# Building a Minibinder Against Deoxyribonuclease II, One Replacement at a Time

The surface covered here is a mostly greasy patch on the target, deoxyribonuclease II from Otophysi. Strands supply leucine, isoleucine and phenylalanine side chains, helices add more hydrophobic and aromatic groups, and the surrounding loops bring in charge, both acidic and basic. The enzyme is best known for cutting DNA in the acidic interior of lysosomes, and the sequence used may be only one of its domains.

The binder was a 78-residue minibinder that met this patch mainly through its first and third helices, helped by nearby loops. Every structure, contact and gain or loss described below was calculated; none was measured in a laboratory.

Target sequence: MYNCSVPVAFRPDIAVMAQICDGKTPVLKNRKSLQKLKSVGGQTFFSFAKSHNYVDDIYTGWVAQALGTDLLVESWLHQAHRLPSNCSLPRHVMNINRVCLPGPQMFRSYEDHSKWCVSYAFKDQWTCLGDLNRDGGQADRGGGLICSQNAIIYKAFRQAMAGYYHC

Starting binder sequence: SKYGFFGSAASLQGRVDAALIHGGLEPKPDFKFDDKMSAEEAKKLLEKAIAFYSKRAKTEEQRAAVELLRAALQLMNS

The two are predicted to dock like this:
Amino acid sequence: MYNCSVPVAFRPDIAVMAQICDGKTPVLKNRKSLQKLKSVGGQTFFSFAKSHNYVDDIYTGWVAQALGTDLLVESWLHQAHRLPSNCSLPRHVMNINRVCLPGPQMFRSYEDHSKWCVSYAFKDQWTCLGDLNRDGGQADRGGGLICSQNAIIYKAFRQAMAGYYHC
Amino acid sequence: SKYGFFGSAASLQGRVDAALIHGGLEPKPDFKFDDKMSAEEAKKLLEKAIAFYSKRAKTEEQRAAVELLRAALQLMNS
Repeated sequence: MYNCSVPVAFRPDIAVMAQICDGKTPVLKNRKSLQKLKSVGGQTFFSFAKSHNYVDDIYTGWVAQALGTDLLVESWLHQAHRLPSNCSLPRHVMNINRVCLPGPQMFRSYEDHSKWCVSYAFKDQWTCLGDLNRDGGQADRGGGLICSQNAIIYKAFRQAMAGYYHC
Repeated sequence: SKYGFFGSAASLQGRVDAALIHGGLEPKPDFKFDDKMSAEEAKKLLEKAIAFYSKRAKTEEQRAAVELLRAALQLMNS
């Protein structure tokens, strides 16, 4: 077994090594699913789903690049193997470090491991909700994001971002 | 599904809570998911949550939060 503690996001070539360390065949791109969905109200959503066989940070390795936008990502920051902001690819992924919510009750529920991201540029209007942290130890977790360009959703999430780690 | 959209109750709960909180709606303990539930039970509970919040959503932000819950239900059905 190889040492698999090296953060994937800092070294794109290490994504292949992380897959090898898990004893998996390097078939990263064949274990992804992108689907367009419509809600009952006619709102369009995009589902990004990955299996455990896609070994990479979903935000850096896929969603930011596919959407063509830089992302501000909220994931629980106090994990030991947290990935730092990654600015090595054409679209950047930056960790949110401060969130401002309307009250103590809302903030307490929020700290139960909410995972989301918003586009950095206001013009892009992307919001994604998911279940994956930016964490090197979780690169092989299955999971996904539901993404929307709905302006009301974007405003609600983007305005909660109060600070982030720059490139 | 092979791509595991909702792999656990905690995964579904996190999405539901984030949608509600950012939309200005309070999560209720009545709509707590757990891994003892079958997929069908979880879908029915999410349907109940959607009905509850739909009746109470007054602002555009609150209605948008409900739309995020409907999107999650649609993914459970796919």

Each step tested one replacement in the parent sequence, meaning the best design so far. Residues are numbered along each chain as shown.

## Step 1: His22Leu

Binder His22, in helix 1, packed against target residues Tyr110, Trp116 and Phe157, and its side chain hydrogen-bonded to the backbone of Ala156. The replacement was leucine, which is hydrophobic but not aromatic.

His22Leu was predicted to diminish binding, so the parent sequence stayed unchanged. The binder settled into a different pose, where Leu22 met Phe45, Leu129, Ile146, Cys147 and Ile153. Leucine found greasy neighbors, but it cannot hydrogen-bond through its side chain, which may be part of the cost.

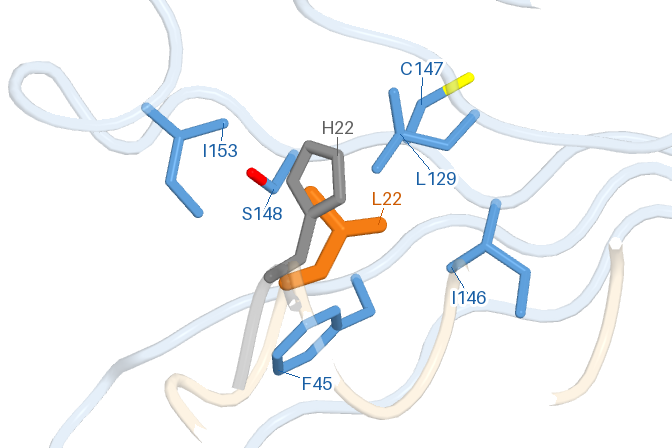
Close-up of His22Leu, with the old side chain gray, the new one orange and target residues, including Phe45, Leu129, Ile146 and Ile153, blue; the old binder is laid onto the new pose. These views use one predicted model apiece and draw its polar contacts as dashes; the text follows the consensus of the predictions, so the two can differ.

## Step 2: Leu68Asp

In helix 3, binder Leu68 sat against target Phe45, Leu129 and Ile153, an entirely hydrophobic set. The replacement put a negatively charged aspartate there.

The variant underperformed the parent sequence in silico by a wide margin and was set aside. The model could not place the altered binder with any confidence, so there are no new contacts to interpret. A likely reason is that a charged group is poorly suited to greasy surroundings.

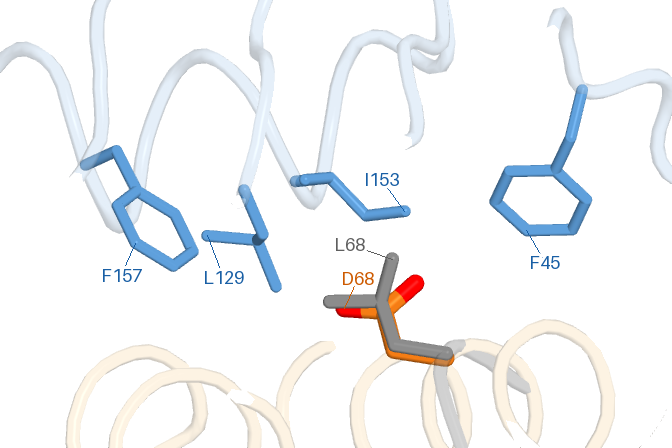
Close-up of Leu68Asp beside target Phe45, Leu129, Ile153 and Phe157, with the variant laid onto the earlier design's pose.

## Step 3: Glu26Pro

Binder Glu26 lay in a loop and made only marginal contact with target Gln105 and Met106. Proline removed the charge and brought a more rigid backbone.

The predicted change in binding was negligible, and the parent sequence was kept. Pro26 had no lasting contact with the target. The pose moved a little, and some packing by Arg15 and Ile21 disappeared. The contacts do not explain why those losses left the prediction level.

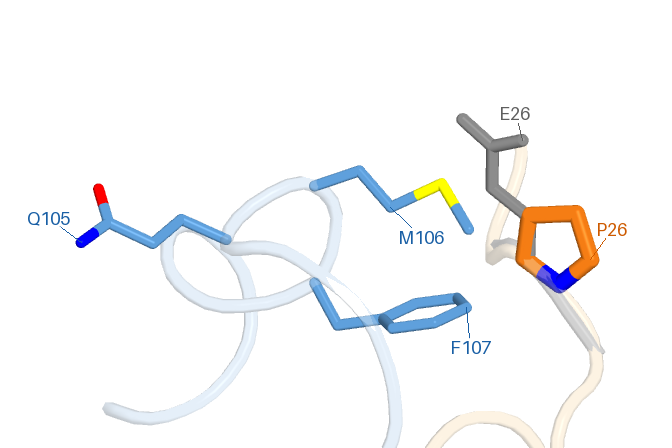
Close-up of Glu26Pro near target Gln105, Met106 and Phe107.

## Step 4: Glu60Ile

Binder Glu60, in helix 3, packed on target Ile152. Isoleucine exchanged an acidic side chain for a hydrophobic one, beside a hydrophobic neighbor.

Glu60Ile was predicted to diminish binding severely, and the parent sequence stood. The pose shifted, Ile60 held no steady contact with the target, and Ile21 lost its packing on Ser109. Matching grease with grease looks sensible on paper, and the contacts do not show why it failed here.

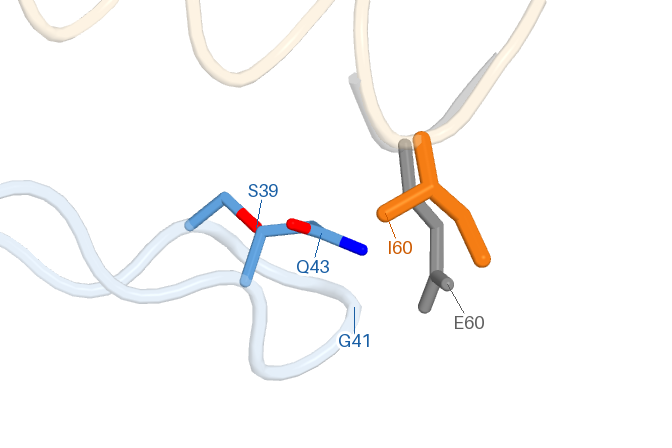
Close-up of Glu60Ile with target Ser39, Gly41 and Gln43, the old binder laid onto the new pose.

## Step 5: His22Lys

This step returned to binder His22, with its aromatic neighbors Tyr110, Trp116 and Phe157 and its hydrogen bond to the backbone of Ala156. Lysine is long, flexible and positively charged.

In silico, the lysine variant fell far behind the parent sequence, which was retained. No trustworthy pose emerged. Lysine can hydrogen-bond, but it lacks an aromatic ring and carries a full charge, a probable handicap among aromatic side chains.

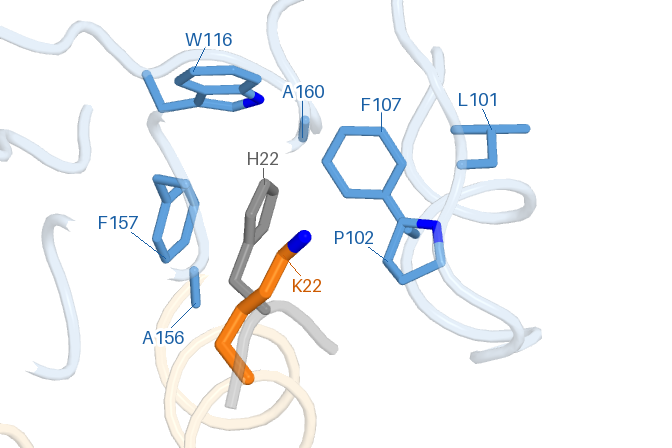
Close-up of His22Lys near target Leu101, Pro102, Phe107, Trp116, Ala156, Phe157 and Ala160.

## Step 6: Ser11Asp

Binder Ser11, in helix 1, hydrogen-bonded to target Asp131 and packed against it. Aspartate introduced a negative charge at a spot with an acidic residue close by and basic residues within reach.

The replacement was predicted to boost binding, and Ser11Asp was carried forward into the parent sequence. Asp11 formed salt bridges with target Lys115 and Arg141, while still packing on Asp131 despite the like charge. Attraction to the two basic residues probably outweighed that repulsion. The pose also shifted: His22 gained a hydrogen bond to Tyr110, while Ile21 lost some packing, so the salt bridges may not be the whole story.

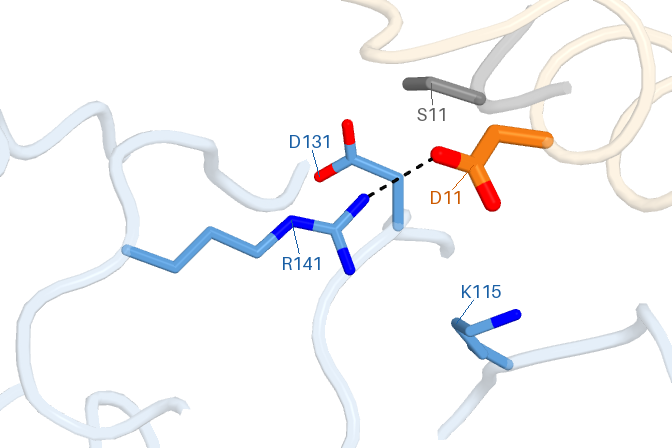
Close-up of Ser11Asp with target Lys115, Asp131 and Arg141.

## Step 7: Gly7Ala

Binder Gly7, in the loop before helix 1, used its own backbone to hydrogen-bond to target Asp131. Alanine added just a methyl group.

Gly7Ala underperformed the parent sequence in silico and was not kept. Ala7 made only fleeting contact with Asp131, and the backbone hydrogen bond was gone. The added methyl group may have left too little room for the close approach that glycine allowed.

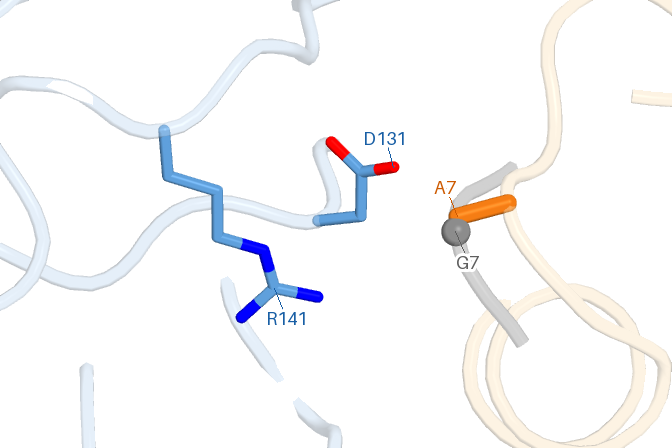
Close-up of Gly7Ala near target Asp131 and Arg141.

## Step 8: Glu67His

Binder Glu67, in helix 3, hydrogen-bonded to target Ser39 and, through its side chain, to the backbone of Gly41. Histidine is also polar, but it is bulkier and lacks glutamate's negative charge.

Binding was predicted to drop sharply, and the parent sequence was unchanged. The model gave no reliable placement for His67. The loss of glutamate's paired hydrogen bonds is a plausible contributor.

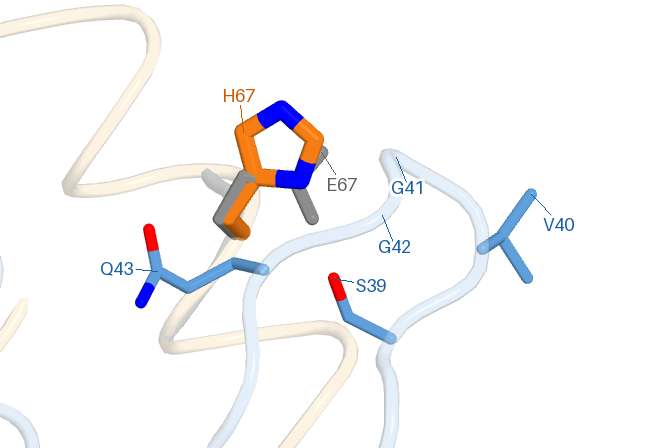
Close-up of Glu67His with target Ser39, Val40, Gly41, Gly42 and Gln43, the variant laid onto the earlier design's pose.

## Step 9: Ile21Val

Binder Ile21, in helix 1, packed on target Leu101 and Tyr110. Valine kept the hydrophobic, branched character but was one carbon shorter.

Small as the edit was, the variant was predicted to bind far less well, and it was dropped. Val21 touched Leu101 and Met106 but no longer packed on Tyr110. Glu26, Pro27 and Ala64 all gained packing elsewhere. The shorter side chain may fill the site less well, though the contacts alone hardly account for so large a fall.

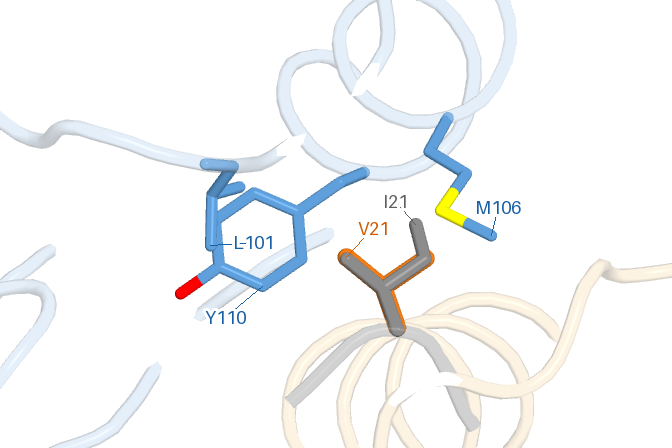
Close-up of Ile21Val with target Leu101, Met106 and Tyr110.

## Step 10: Ala10Phe

Binder Ala10, in helix 1, packed on target His113. Phenylalanine offered a much larger, aromatic surface to the same neighbor.

Ala10Phe was predicted to diminish binding, leaving the parent sequence as it was. Phe10 still packed on His113, and Arg15 even gained a hydrogen bond to the backbone of Gly144. Nothing in these contacts explains the decline.

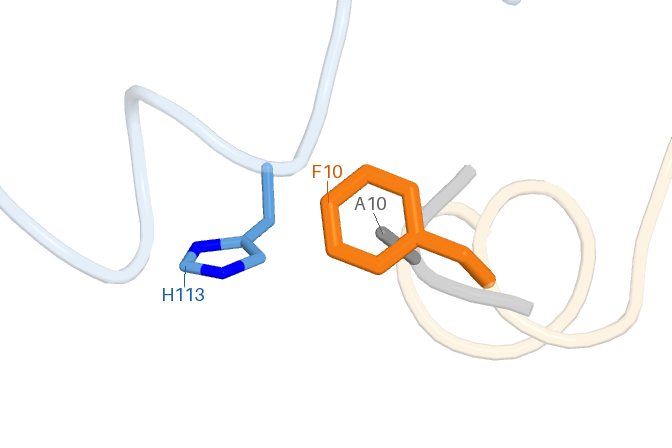
Close-up of Ala10Phe beside target His113.

## Step 11: Glu67Lys

Here binder Glu67, with its hydrogen bonds to target Ser39 and the backbone of Gly41, was replaced by lysine, which reversed the charge.

The lysine variant underperformed in silico, and glutamate stayed in the parent sequence. The binder adopted a different pose, with Lys67 packed on Leu37 and both original hydrogen bonds missing. As with histidine, losing those bonds is a reasonable, though unproven, explanation.

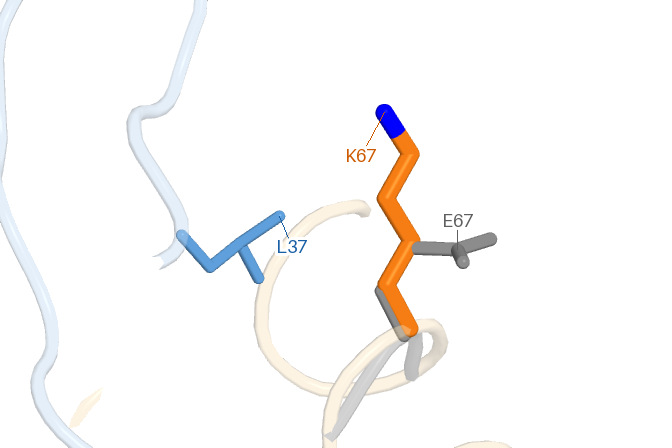
Close-up of Glu67Lys near target Leu37, with the old binder laid onto the new pose.

## Step 12: Ala19Phe

Binder Ala19, in helix 1, just grazed target Phe157. Phenylalanine put a large ring where there had been a single methyl group.

The predicted loss of binding was large, and the replacement was rejected. No dependable pose was found. The ring was probably too bulky for the space between helix 1 and the target.

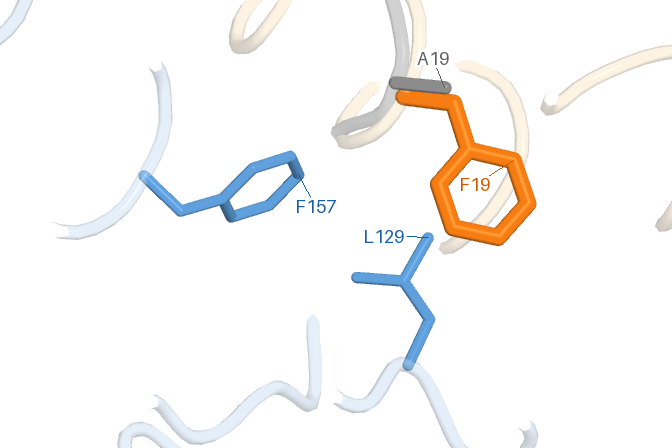
Close-up of Ala19Phe with target Leu129 and Phe157, the variant laid onto the earlier design's pose.

## Step 13: Leu75Met

Binder Leu75, in helix 3, packed on target Ile146. Methionine is similarly hydrophobic but more flexible.

The two versions came out essentially level in silico, so the parent sequence kept leucine. Met75 packed on both Leu37 and Ile146. Similar size and greasiness probably made the exchange easy to tolerate.

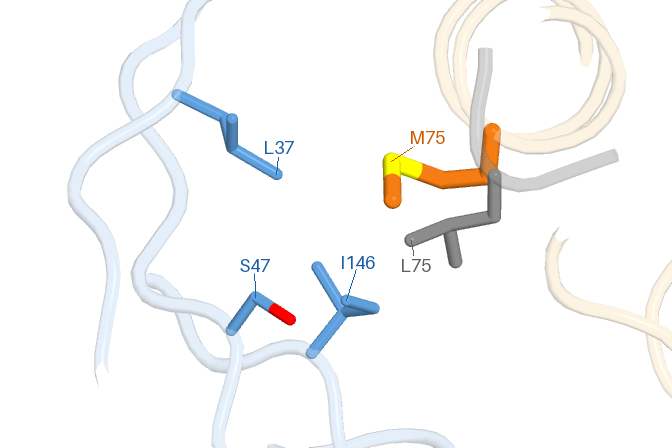
Close-up of Leu75Met with target Leu37, Ser47 and Ile146.

## Step 14: Arg15Phe

Binder Arg15, in helix 1, packed on target Leu129 and Gly130, and its side chain hydrogen-bonded to the backbone of Leu129. Phenylalanine gave up charge and hydrogen bonding for an aromatic ring.

Arg15Phe outperformed the parent sequence in silico and was carried forward, joining Ser11Asp. Phe15 packed on Leu129 and Ile146. A hydrophobic ring likely suits these two greasy residues better than a charged side chain does.

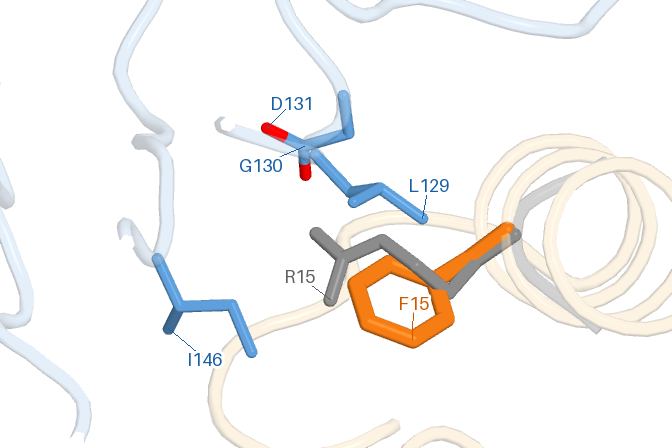
Close-up of Arg15Phe with target Leu129, Gly130, Asp131 and Ile146.

## Step 15: Ala71Val

Binder Ala71, in helix 3, packed on target Phe45. Valine enlarged the hydrophobic side chain modestly.

No meaningful change in binding was predicted, and alanine remained. Val71 still packed on Phe45. Pro27 gained packing on Phe107, while Glu61 and Leu68 each lost a contact, a mixed picture in keeping with the level result.

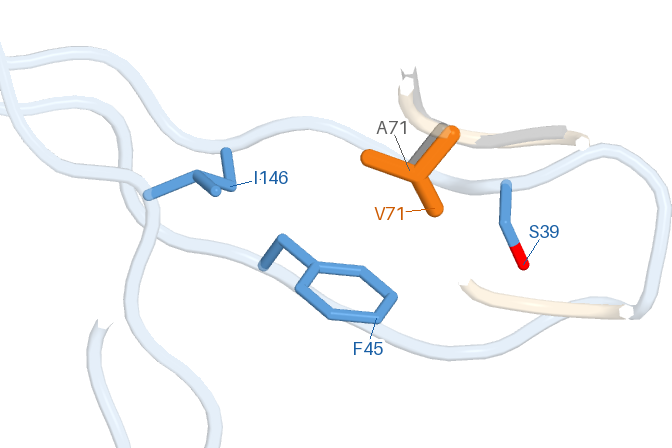
Close-up of Ala71Val with target Ser39, Phe45 and Ile146.

## Step 16: Phe5Ala

Binder Phe5, in the loop before helix 1, packed on target Gly144, Leu145 and Ile146. Alanine removed the entire ring.

The variant was predicted to bind much more weakly, so phenylalanine was retained. Ala5 had only slight contact with Asp131. Gly7 gained a backbone hydrogen bond to Asp131, but this evidently did not compensate. Loss of the ring's broad hydrophobic surface is the likely cause.

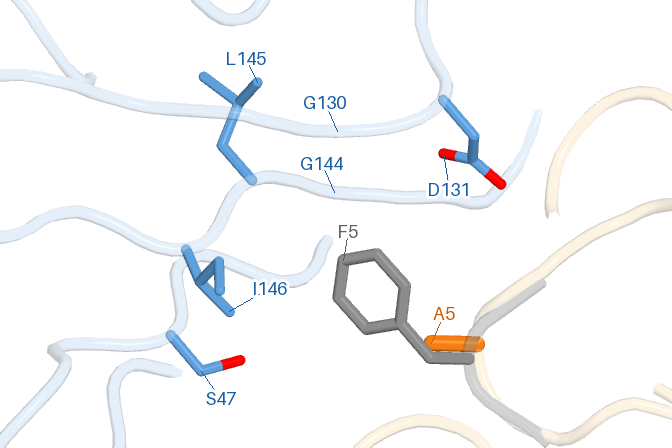
Close-up of Phe5Ala with target Ser47, Gly130, Asp131, Gly144, Leu145 and Ile146.

## The Final Design

The best design carried two replacements, Ser11Asp and Arg15Phe. It was predicted to bind far better than the starting sequence, with a confidently modelled interface. Asp11 kept its salt bridge with target Arg141, though the one with Lys115 no longer appeared.

Final binder sequence: SKYGFFGSAADLQGFVDAALIHGGLEPKPDFKFDDKMSAEEAKKLLEKAIAFYSKRAKTEEQRAAVELLRAALQLMNS

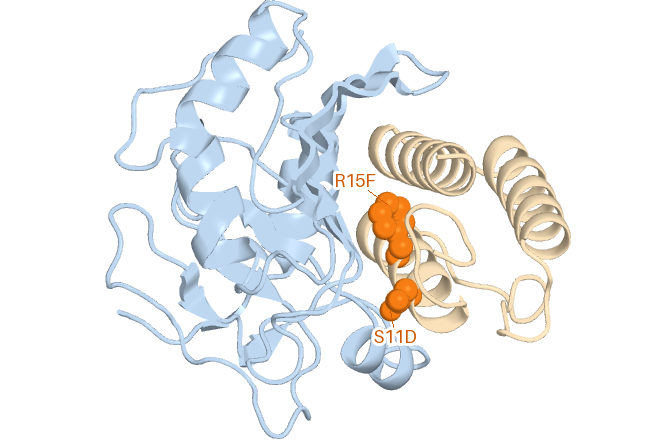
The whole final complex, with the target pale blue, the binder pale orange and the side chains that differ from the start shown as orange spheres.

## What This Target Wants from a Binder

The predictions favor hydrophobic side chains of the right size over the greasy patch. Phenylalanine at binder positions 5 and 15 suited the region around target Leu129 and Ile146, leucine at 68 suited Phe45 and Ile153, and isoleucine at 21 was preferred to valine beside Leu101 and Tyr110. Position 75 accepted either leucine or methionine, and position 71 either alanine or valine.

Polar groups were favored at particular places. Histidine at 22 combined an aromatic ring with hydrogen bonding, and neither leucine nor lysine replaced it successfully. Glutamate at 67 outdid histidine and lysine opposite Ser39 and Gly41. Aspartate at 11 was favored near Arg141, even with Asp131 close by. Glutamate at 60 was also better kept than exchanged for isoleucine, for reasons the contacts leave open.

The predictions advise against a charge at position 68, added bulk at positions 7, 10 and 19, and loss of the ring at position 5. Position 26 seemed indifferent to the one change tried. Some doubt remains: most positions saw a single replacement, several poses shifted, and Arg15Phe was tested only with Asp11 already present, so its effect beside the original serine is unknown.